Target: a glycosidase from Vibrionales.

Target sequence: MNMLKTSLAAALLVALAGCQSTAEPKGAAEPIVNLSQDEVVAFMAACDNPDSTAKGPISKPLFVVGTFADSDWKHVPQRKYTYKGNNFYQVVTQEKAGSSKMQYATELWFPQFTAKGNRMNVGELTPLTFGGYGTDTEVDIKEDGKYVWSLQFEGKGKPLHVMVNKCQ

Starting nanobody, numbered sequentially along the chain: QVQLVESGGGLVQAGGSLRLSCAASGSTSGMLSMGWYRQAPGKQRELVAAIFISGGIVYGDFVKGRFTISRGNAKNTVYLQMNSLSVEDTAVYYCAAYIQPPGSRPRMYWGQGTQVTVSS

Predicted complex (target, then binder):
């Protein structure tokens, strides 16, 4: 049966905890198939992904913080991430056009994350890194509207990608 | 006002070790972390190590277990033990403190830097 080999190969790739036989990863209920870059971009651009009840890799509440008029670097409820499963976090916000300086931070500022190179362009998949303690991320929002801010991690909360998109 | 004073830099041969120290003084209320960044000529400043009052420690990927950050007995003092040094570790090393004043965002404060030069 050719279909079964595909499923088993994908199952082996879900070993996000690094030990495949003795420590079944919590993500065994998550899809076993690794997402392609196009699938990652599509997920991170979507504004209607359902919340997951699973525990994500970041244990503390995580926020988009920055020079935004509604918050001015404060941790506010409308900018609080929710876990979407498969190591993705998203929050949908209402934005005004303009430039902002920002970070992705827990309430205790550890962990804190930034876009690699300290710049985000709307619609562009960018590496996510631990940090931002010395230099803020800059982002230009060109149009008023709803935006989704998406983070992707890999095993044990290692940062992988970040993206911001206008909701359609 | 926050002042950060580094010491312990210098010239060392590849494979050798150095220990950097840093003391913070002045308005240190609201300290979240202290740590070390480095900058080589023509490169961006990069995280070497940080230790948070919450107990977290983070290292830059290039450290690969060679460096150890620790707090001193004296309040607001940190050390960086650097072992197995290579030419690629040559840089100015900056002490940094991440401090959140009441009602404000956290801000990073920097020392003047100490040169570390690794010869082959």
């Amino acid at each position: 049966m050719n279909m079964l080999k595909t499923s088993l190969a994908a199952a082996l790739l879900v070993a996000l905890a690094g030990c495949q036989s003795t420590a079944e990863p919590k993500g065994a209920a998550e899809p076993i198939v690794n997402l392609s870059q196009d699938e990652v971009v599509a997920f991170m651009a979507a504004c209607d992904n359902p919340d997951s009840t699973a525990k994500g890799p970041i244990s503390k509440p995580l926020f988009v913080v920055g020079t935004f008029a509604d918050s001015d670097w404060k941790h506010v409820p409308q900018r609080k991430y929710t876990y979407k499963g498969n190591n993705f976090y998203q929050v949908v916000t209402q934005e005004k056009a303009g430039s902002s300086k920002m970070q992705y931070a827990t309430e205790l500022w550890f962990p804190q994350f930034t876009a690699k190179g300290n710049r985000m362009n709307v619609g562009e998949l960018t590496p996510l890194t631990f940090g931002g303690y010395g230099t803020d991320t800059e982002v230009d929002i060109k149009e008023d509207g709803k935006y989704v801010w998406s983070l992707q991690f890999e095993g044990k909360g290692k940062p992988l990608h970040v993206m911001v998109n206008k909701c359609q | 006002q926050v002042q950060l004073v580094e010491s312990g830099g210098g010239l060392v041969q590849a494979g050798g070790s150095l220990r950097l120290s840093c003391a913070a003084s002045g308005s240190t209320s609201g300290m979240l972390s202290m740590g070390w960044y480095r900058q080589a000529p023509g490169k961006q400043r990069e995280l070497v190590a940080a230790i948070f009052i919450s107990g977290g420690i983070v290292y830059g990927d290039f450290v690969k277990g060679r460096f150890t950050i620790s707090r001193g007995n004296a309040k607001n003092t940190v050390y960086l033990q650097m072992n197995s040094l290579s030419v690629e570790d040559t840089a100015v090393y900056y002490c940094a403190a991440y401090i959140q004043p009441p009602g404000s965002r956290p801000r990073m404060y920097w020392g003047q830097g100490t040169q570390v030069t690794v010869s082959s």

Structures and outcomes alike are computed rather than measured, with each change judged by how a model scores the interface.

## Variant 1

Q: What does Ser54Lys, in the binder's CDR2, do?

A: Predicted affinity falls. Serine grazes target Phe110, while lysine grazes target Leu108, and binder Tyr37 gains contact with target Tyr133. The added positive charge finds no partner, which may be the cost. Ser54 stays.

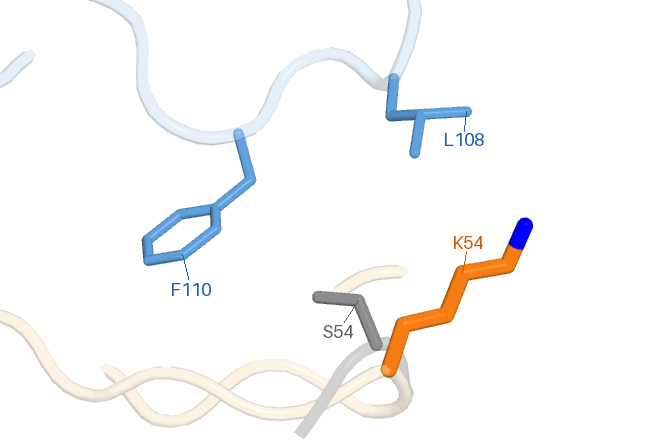
Ser54Lys, with the old side chain gray, the new one orange, and target Leu108 and Phe110 blue. Each close-up shows one of several predicted models, with close polar atoms joined by dashes; the discussion ignores those that don't recur across predictions.

## Variant 2

Q: How does Ser54Asp fare alongside Met108Leu in CDR3?

A: Predicted affinity is about level, and neither substitution is kept. Asp54 forms a salt bridge with target Lys60, and Leu108 rests against target Tyr133 and Gly134 as methionine does. Both could be neutral, or their effects could cancel.

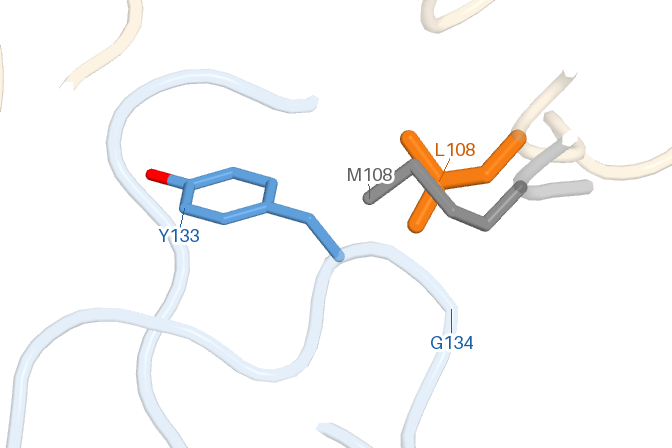
Met108Leu beside target Tyr133 and Gly134.

## Variant 3

Q: What follows from Tyr98Met in CDR3?

A: The variant is inferior to the start by the score. Tyr98 hydrogen-bonds to target Gln112 and lies against target Tyr133. The variant cannot be placed reliably, but methionine lacks the hydroxyl and ring suited to those contacts.

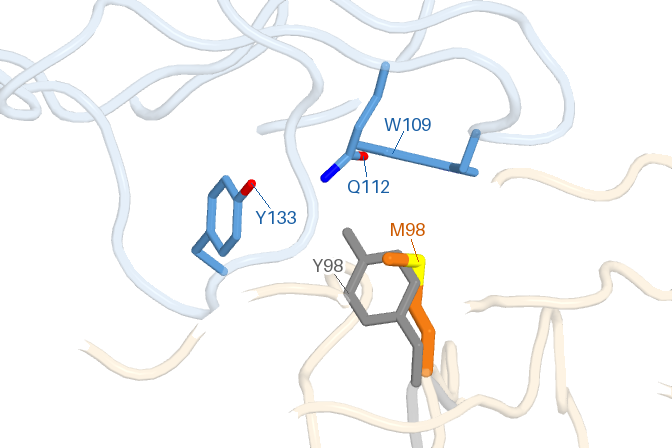
Tyr98Met with target Trp109, Gln112 and Tyr133.

## Variant 4

Q: And Tyr98Gly, at the same position?

A: Predicted affinity falls sharply, and the binding geometry is uncertain. Glycine has no side chain to reach target Gln112 or Tyr133. The larger loss than with methionine suggests that bulk matters here.

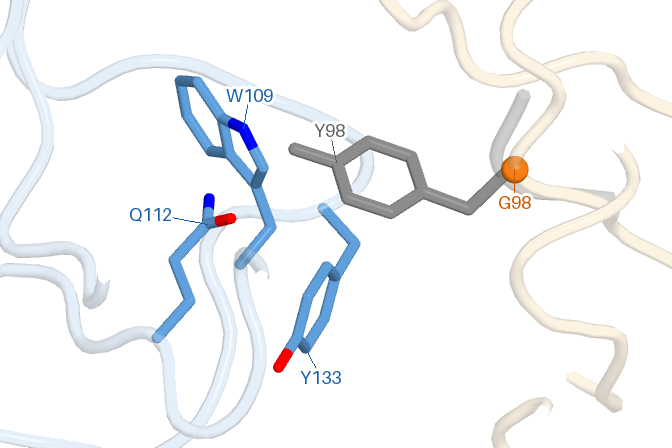
Tyr98Gly laid onto the earlier design's pose, with target Trp109, Gln112 and Tyr133.

## Variant 5

Q: What is the effect of Met108Val in CDR3?

A: It is expected to hurt greatly, so the start remains the best design so far. Methionine lies against target Tyr133 and Gly134. The shorter, beta-branched valine may fit less well than methionine or leucine, though there is no dependable structure to check.

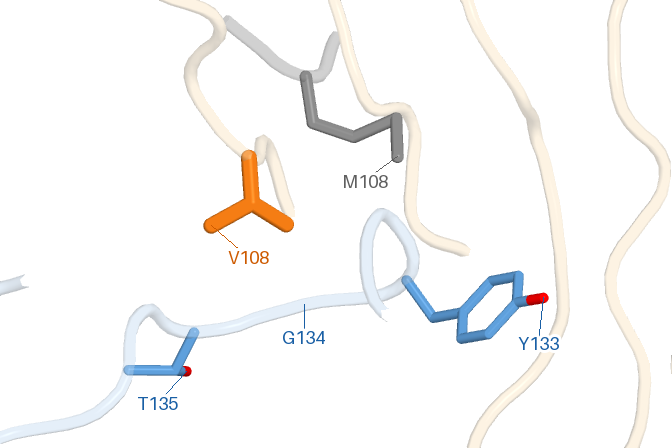
Met108Val near target Tyr133, Gly134 and Thr135.

## Variant 6

Q: How does Arg105Ser in CDR3 compare?

A: It is superior by the score and becomes the best design so far. Arginine contacts target Trp73 and forms a salt bridge with target Asp136. Serine keeps both partners, now hydrogen-bonding to Asp136, and the binder adopts a different pose. A small polar residue may allow a better overall fit.

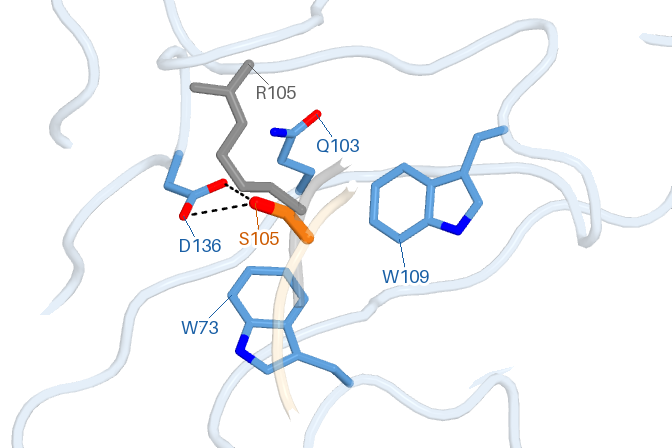
Arg105Ser, with the old binder laid onto the new pose, among target Trp73, Gln103, Trp109 and Asp136.

## Variant 7

Q: What happens with Gly103Trp and Ser104Leu together in CDR3?

A: Predicted affinity falls steeply, and both are dropped. Gly103 brushes target Asp72 and Trp73, and Ser104 brushes Trp73. The variant has no trustworthy placement. Added bulk may crowd or reshape the loop, but neither substitution can be blamed alone.

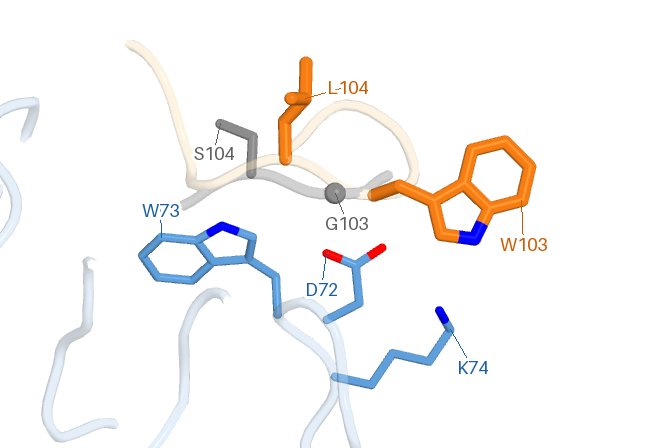
Gly103Trp and Ser104Leu with target Asp72, Trp73 and Lys74.

## Variant 8

Q: What about Gly56Thr in CDR2 with Arg107Glu in CDR3?

A: The pair is expected to help, and both join Ser105 in the best design so far. Thr56 lightly touches target Phe110, whereas glycine has no lasting contact. Residue 107 only skims target Tyr133 before and after. The pose shifts, but these faint contacts do not explain the gain.

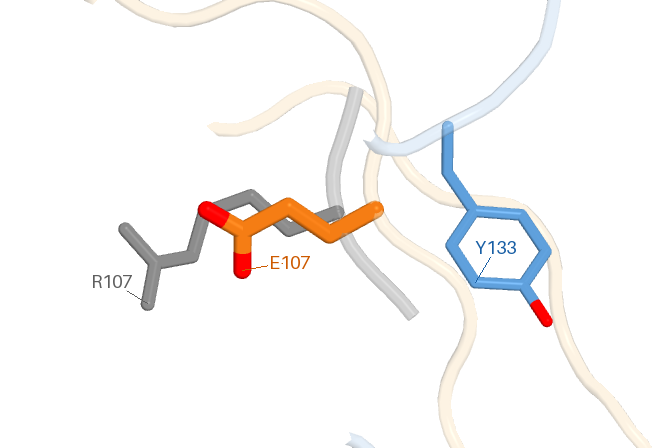
Arg107Glu next to target Tyr133.

## Variant 9

Q: How does the design respond to Tyr98Phe in CDR3?

A: Predicted affinity falls, so tyrosine stays. Without the hydroxyl, the hydrogen bond to target Gln112 disappears, and in a shifted pose the ring meets target Trp109 instead of Tyr133. Together with the methionine and glycine results, this suggests that the hydroxyl matters as well as bulk.

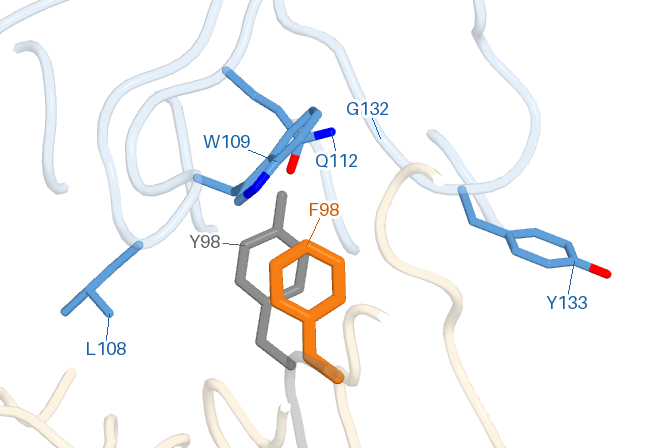
Tyr98Phe among target Trp109, Gln112 and Tyr133.

## Variant 10

Q: What comes of combining Leu32Ile in CDR1 with Met108Val in CDR3?

A: The combination is inferior by the score and is set aside. Leu32 contacts target Leu108 and Trp109, while isoleucine keeps only Trp109. Binder residue 108 still meets target Tyr133. As the pose moves, binder Val58 loses target Phe110 and binder Ser105 loses target Trp109. Variant 5 makes valine a suspect, but isoleucine may contribute.

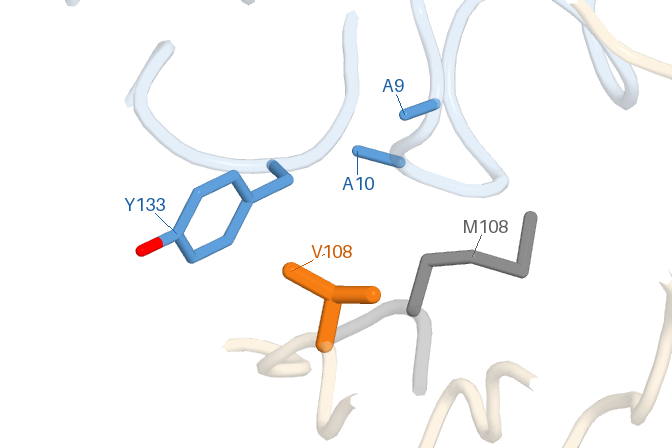
Met108Val with target Ala9, Ala10 and Tyr133.

## Variant 11

Q: What does Leu32Met do in CDR1?

A: It is expected to hurt, and leucine stays. Both side chains lie against target Leu108 and Trp109, although the pose shifts. The contacts alone do not account for the loss; methionine's greater flexibility is one possible cost.

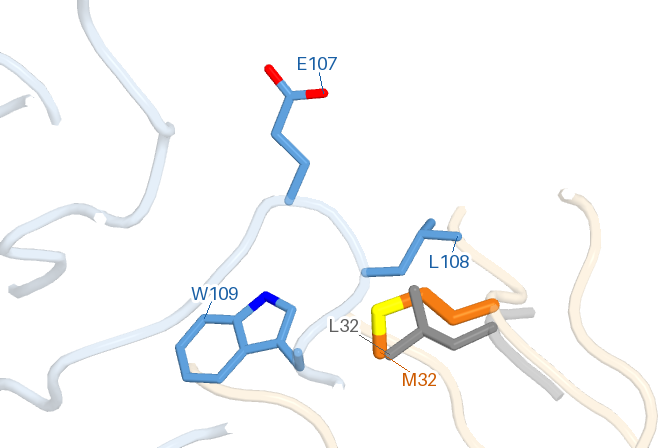
Leu32Met beside target Glu107, Leu108 and Trp109.

## Variant 12

Q: How do Phe52Ile and Ile53Trp fare together in CDR2?

A: They are far inferior by the score and are not kept. In the best design so far, Phe52 rests on target Phe110 and Ile53 on target Leu108. The variant's placement is uncertain. Losing an aromatic pairing, introducing a large ring next door, or both could spoil this hydrophobic fit.

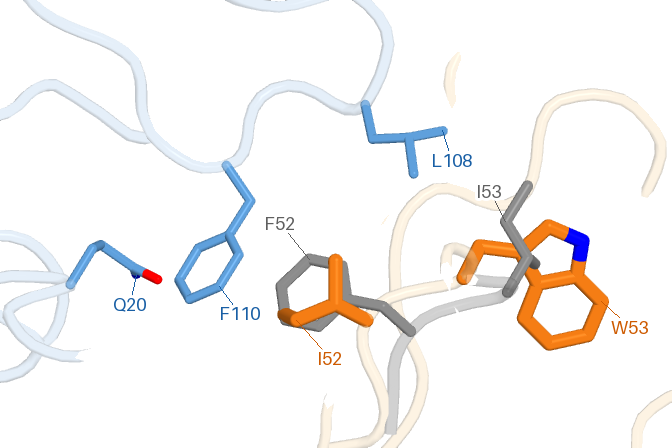
Phe52Ile and Ile53Trp laid onto the earlier design's pose, with target Gln20, Leu108 and Phe110.

## Variant 13

Q: What does Ser54Asp in CDR2 do on its own?

A: Predicted affinity rises, making this the best design so far. Serine only grazes target Leu108, whereas aspartate packs against it and forms a salt bridge with target Lys60. The pose adjusts: binder Phe52 gains target Leu108, and binder Glu107 takes over from Met108 against target Tyr133.

Charge complementarity is a plausible reason, and also fits lysine's loss here. The level result in variant 2 could reflect either Met108Leu or the different background.

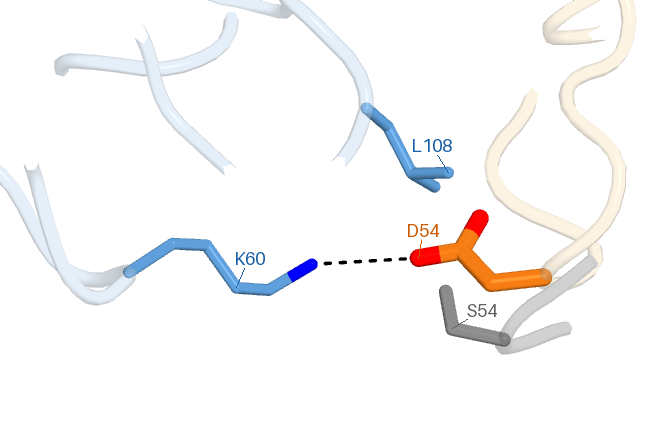
Ser54Asp with target Lys60 and Leu108.

## Variant 14

Q: What is the result of Tyr98Arg plus Ser105Asp in CDR3?

A: Predicted affinity falls a long way, and neither is kept. Tyr98 hydrogen-bonds to target Gln112, while Ser105 sits against target Trp73 and Trp109 and hydrogen-bonds to Asp136. No reliable pose emerges for the variant. Asp105 might repel Asp136, and every other replacement of Tyr98 is unfavorable, but the effects cannot be separated.

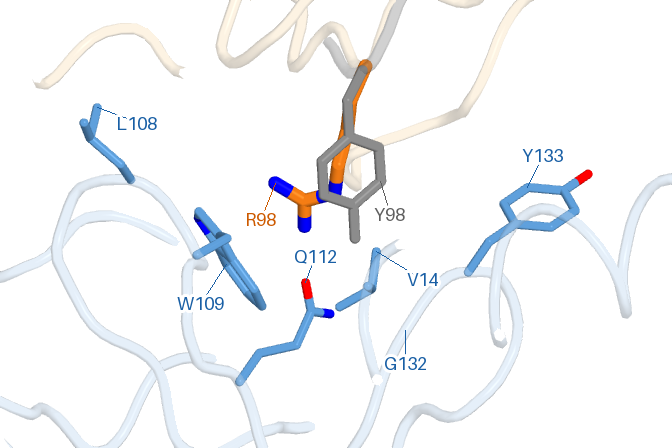
Tyr98Arg laid onto the earlier design's pose, near target Trp109, Gln112 and Tyr133.

## Variant 15

Q: How does Gln100Leu in CDR3 compare?

A: It is expected to hurt severely, so glutamine stays. Gln100 hydrogen-bonds to the backbone of target Trp73 and to target Trp109, against which it also packs. Leucine retains only the packing, in a shifted pose. Since the side chains are similar in size, the amide's hydrogen bonds probably make the difference.

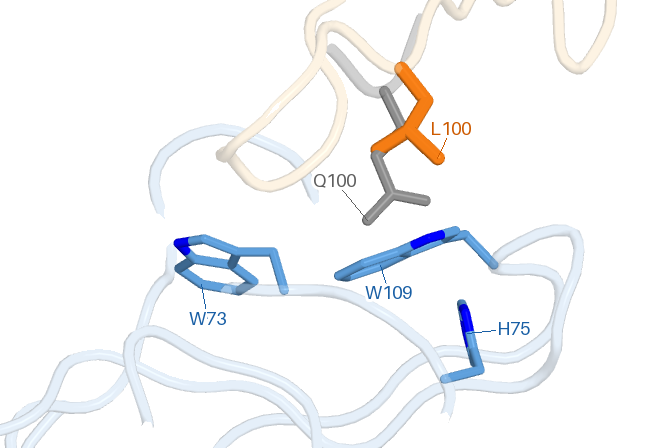
Gln100Leu with target Trp73, His75 and Trp109.

## Variant 16

Q: What happens when Asp54Met in CDR2 accompanies Met108Val in CDR3?

A: The variant is far inferior by the score and is discarded. Met54 contacts target Leu108 and Phe110 but gives up the salt bridge to Lys60. Binder Val108 packs against target Tyr133, which Met108 only brushes. With the pose shifted, binder Phe52 loses target Leu108, and binder Val58 trades target Phe110 for Cys19. The lost charge pair and valine may both contribute.

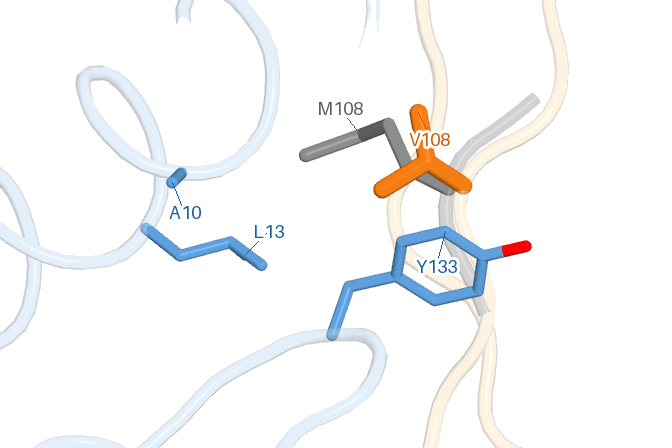
Met108Val near target Ala10, Leu13 and Tyr133.

## Variant 17

Q: What does Gly103Arg do in CDR3?

A: Predicted affinity is essentially unchanged, so glycine stays. Where glycine skims target Asp72 and Trp73, arginine packs against Asp72, forms a salt bridge with it and makes a backbone hydrogen bond to Trp73. The pose also shifts. The cost of ordering and desolvating arginine may offset the new contacts.

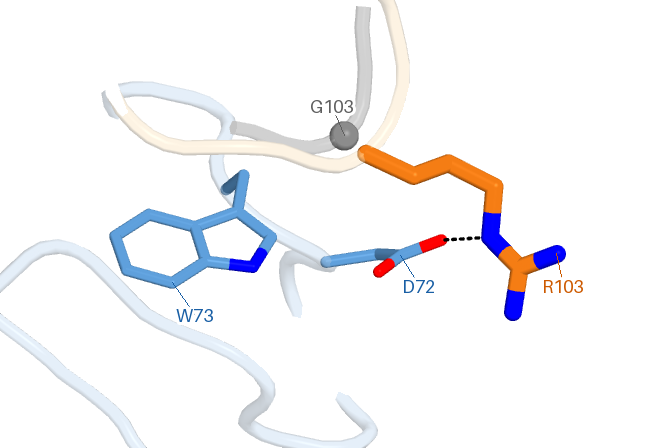
Gly103Arg beside target Asp72 and Trp73.

## What the predictions favor

The best design overall is variant 13, which carries Ser54Asp, Gly56Thr, Arg105Ser and Arg107Glu. It is far superior to the start by the score, and its interface is predicted with confidence.

Final sequence: QVQLVESGGGLVQAGGSLRLSCAASGSTSGMLSMGWYRQAPGKQRELVAAIFIDGTIVYGDFVKGRFTISRGNAKNTVYLQMNSLSVEDTAVYYCAAYIQPPGSSPEMYWGQGTQVTVSS

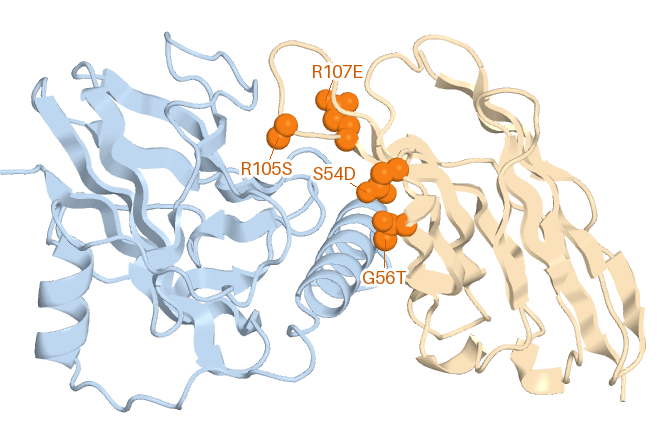
The whole final complex, with the target pale blue, the binder pale orange and side chains that differ from the start as orange spheres.

The predictions favor hydrophobic side chains over target Leu108, Trp109 and Phe110, supplied by binder Leu32, Phe52, Ile53, Val58 and Pro106. Binder framework residues Leu47 and Trp110 also meet target Leu16 and Ala9, respectively, though no variant tests them.

Around that patch, they favor matched polar groups: aspartate at 54 for target Lys60, tyrosine at 98 for target Gln112, glutamine at 100 for target Trp73 and Trp109, and a small serine at 105 for target Asp136. Binder Thr56 and Glu107 are supported only as a pair.

In the binder, the predictions argue against replacing Tyr98, removing the amide at 100, or placing lysine at 54, methionine at 32 or valine at 108. The bulky pair at 103 and 104 and the paired changes at 52 and 53 are also disfavored. Extra contacts alone, as Arg103 shows, need not raise predicted affinity.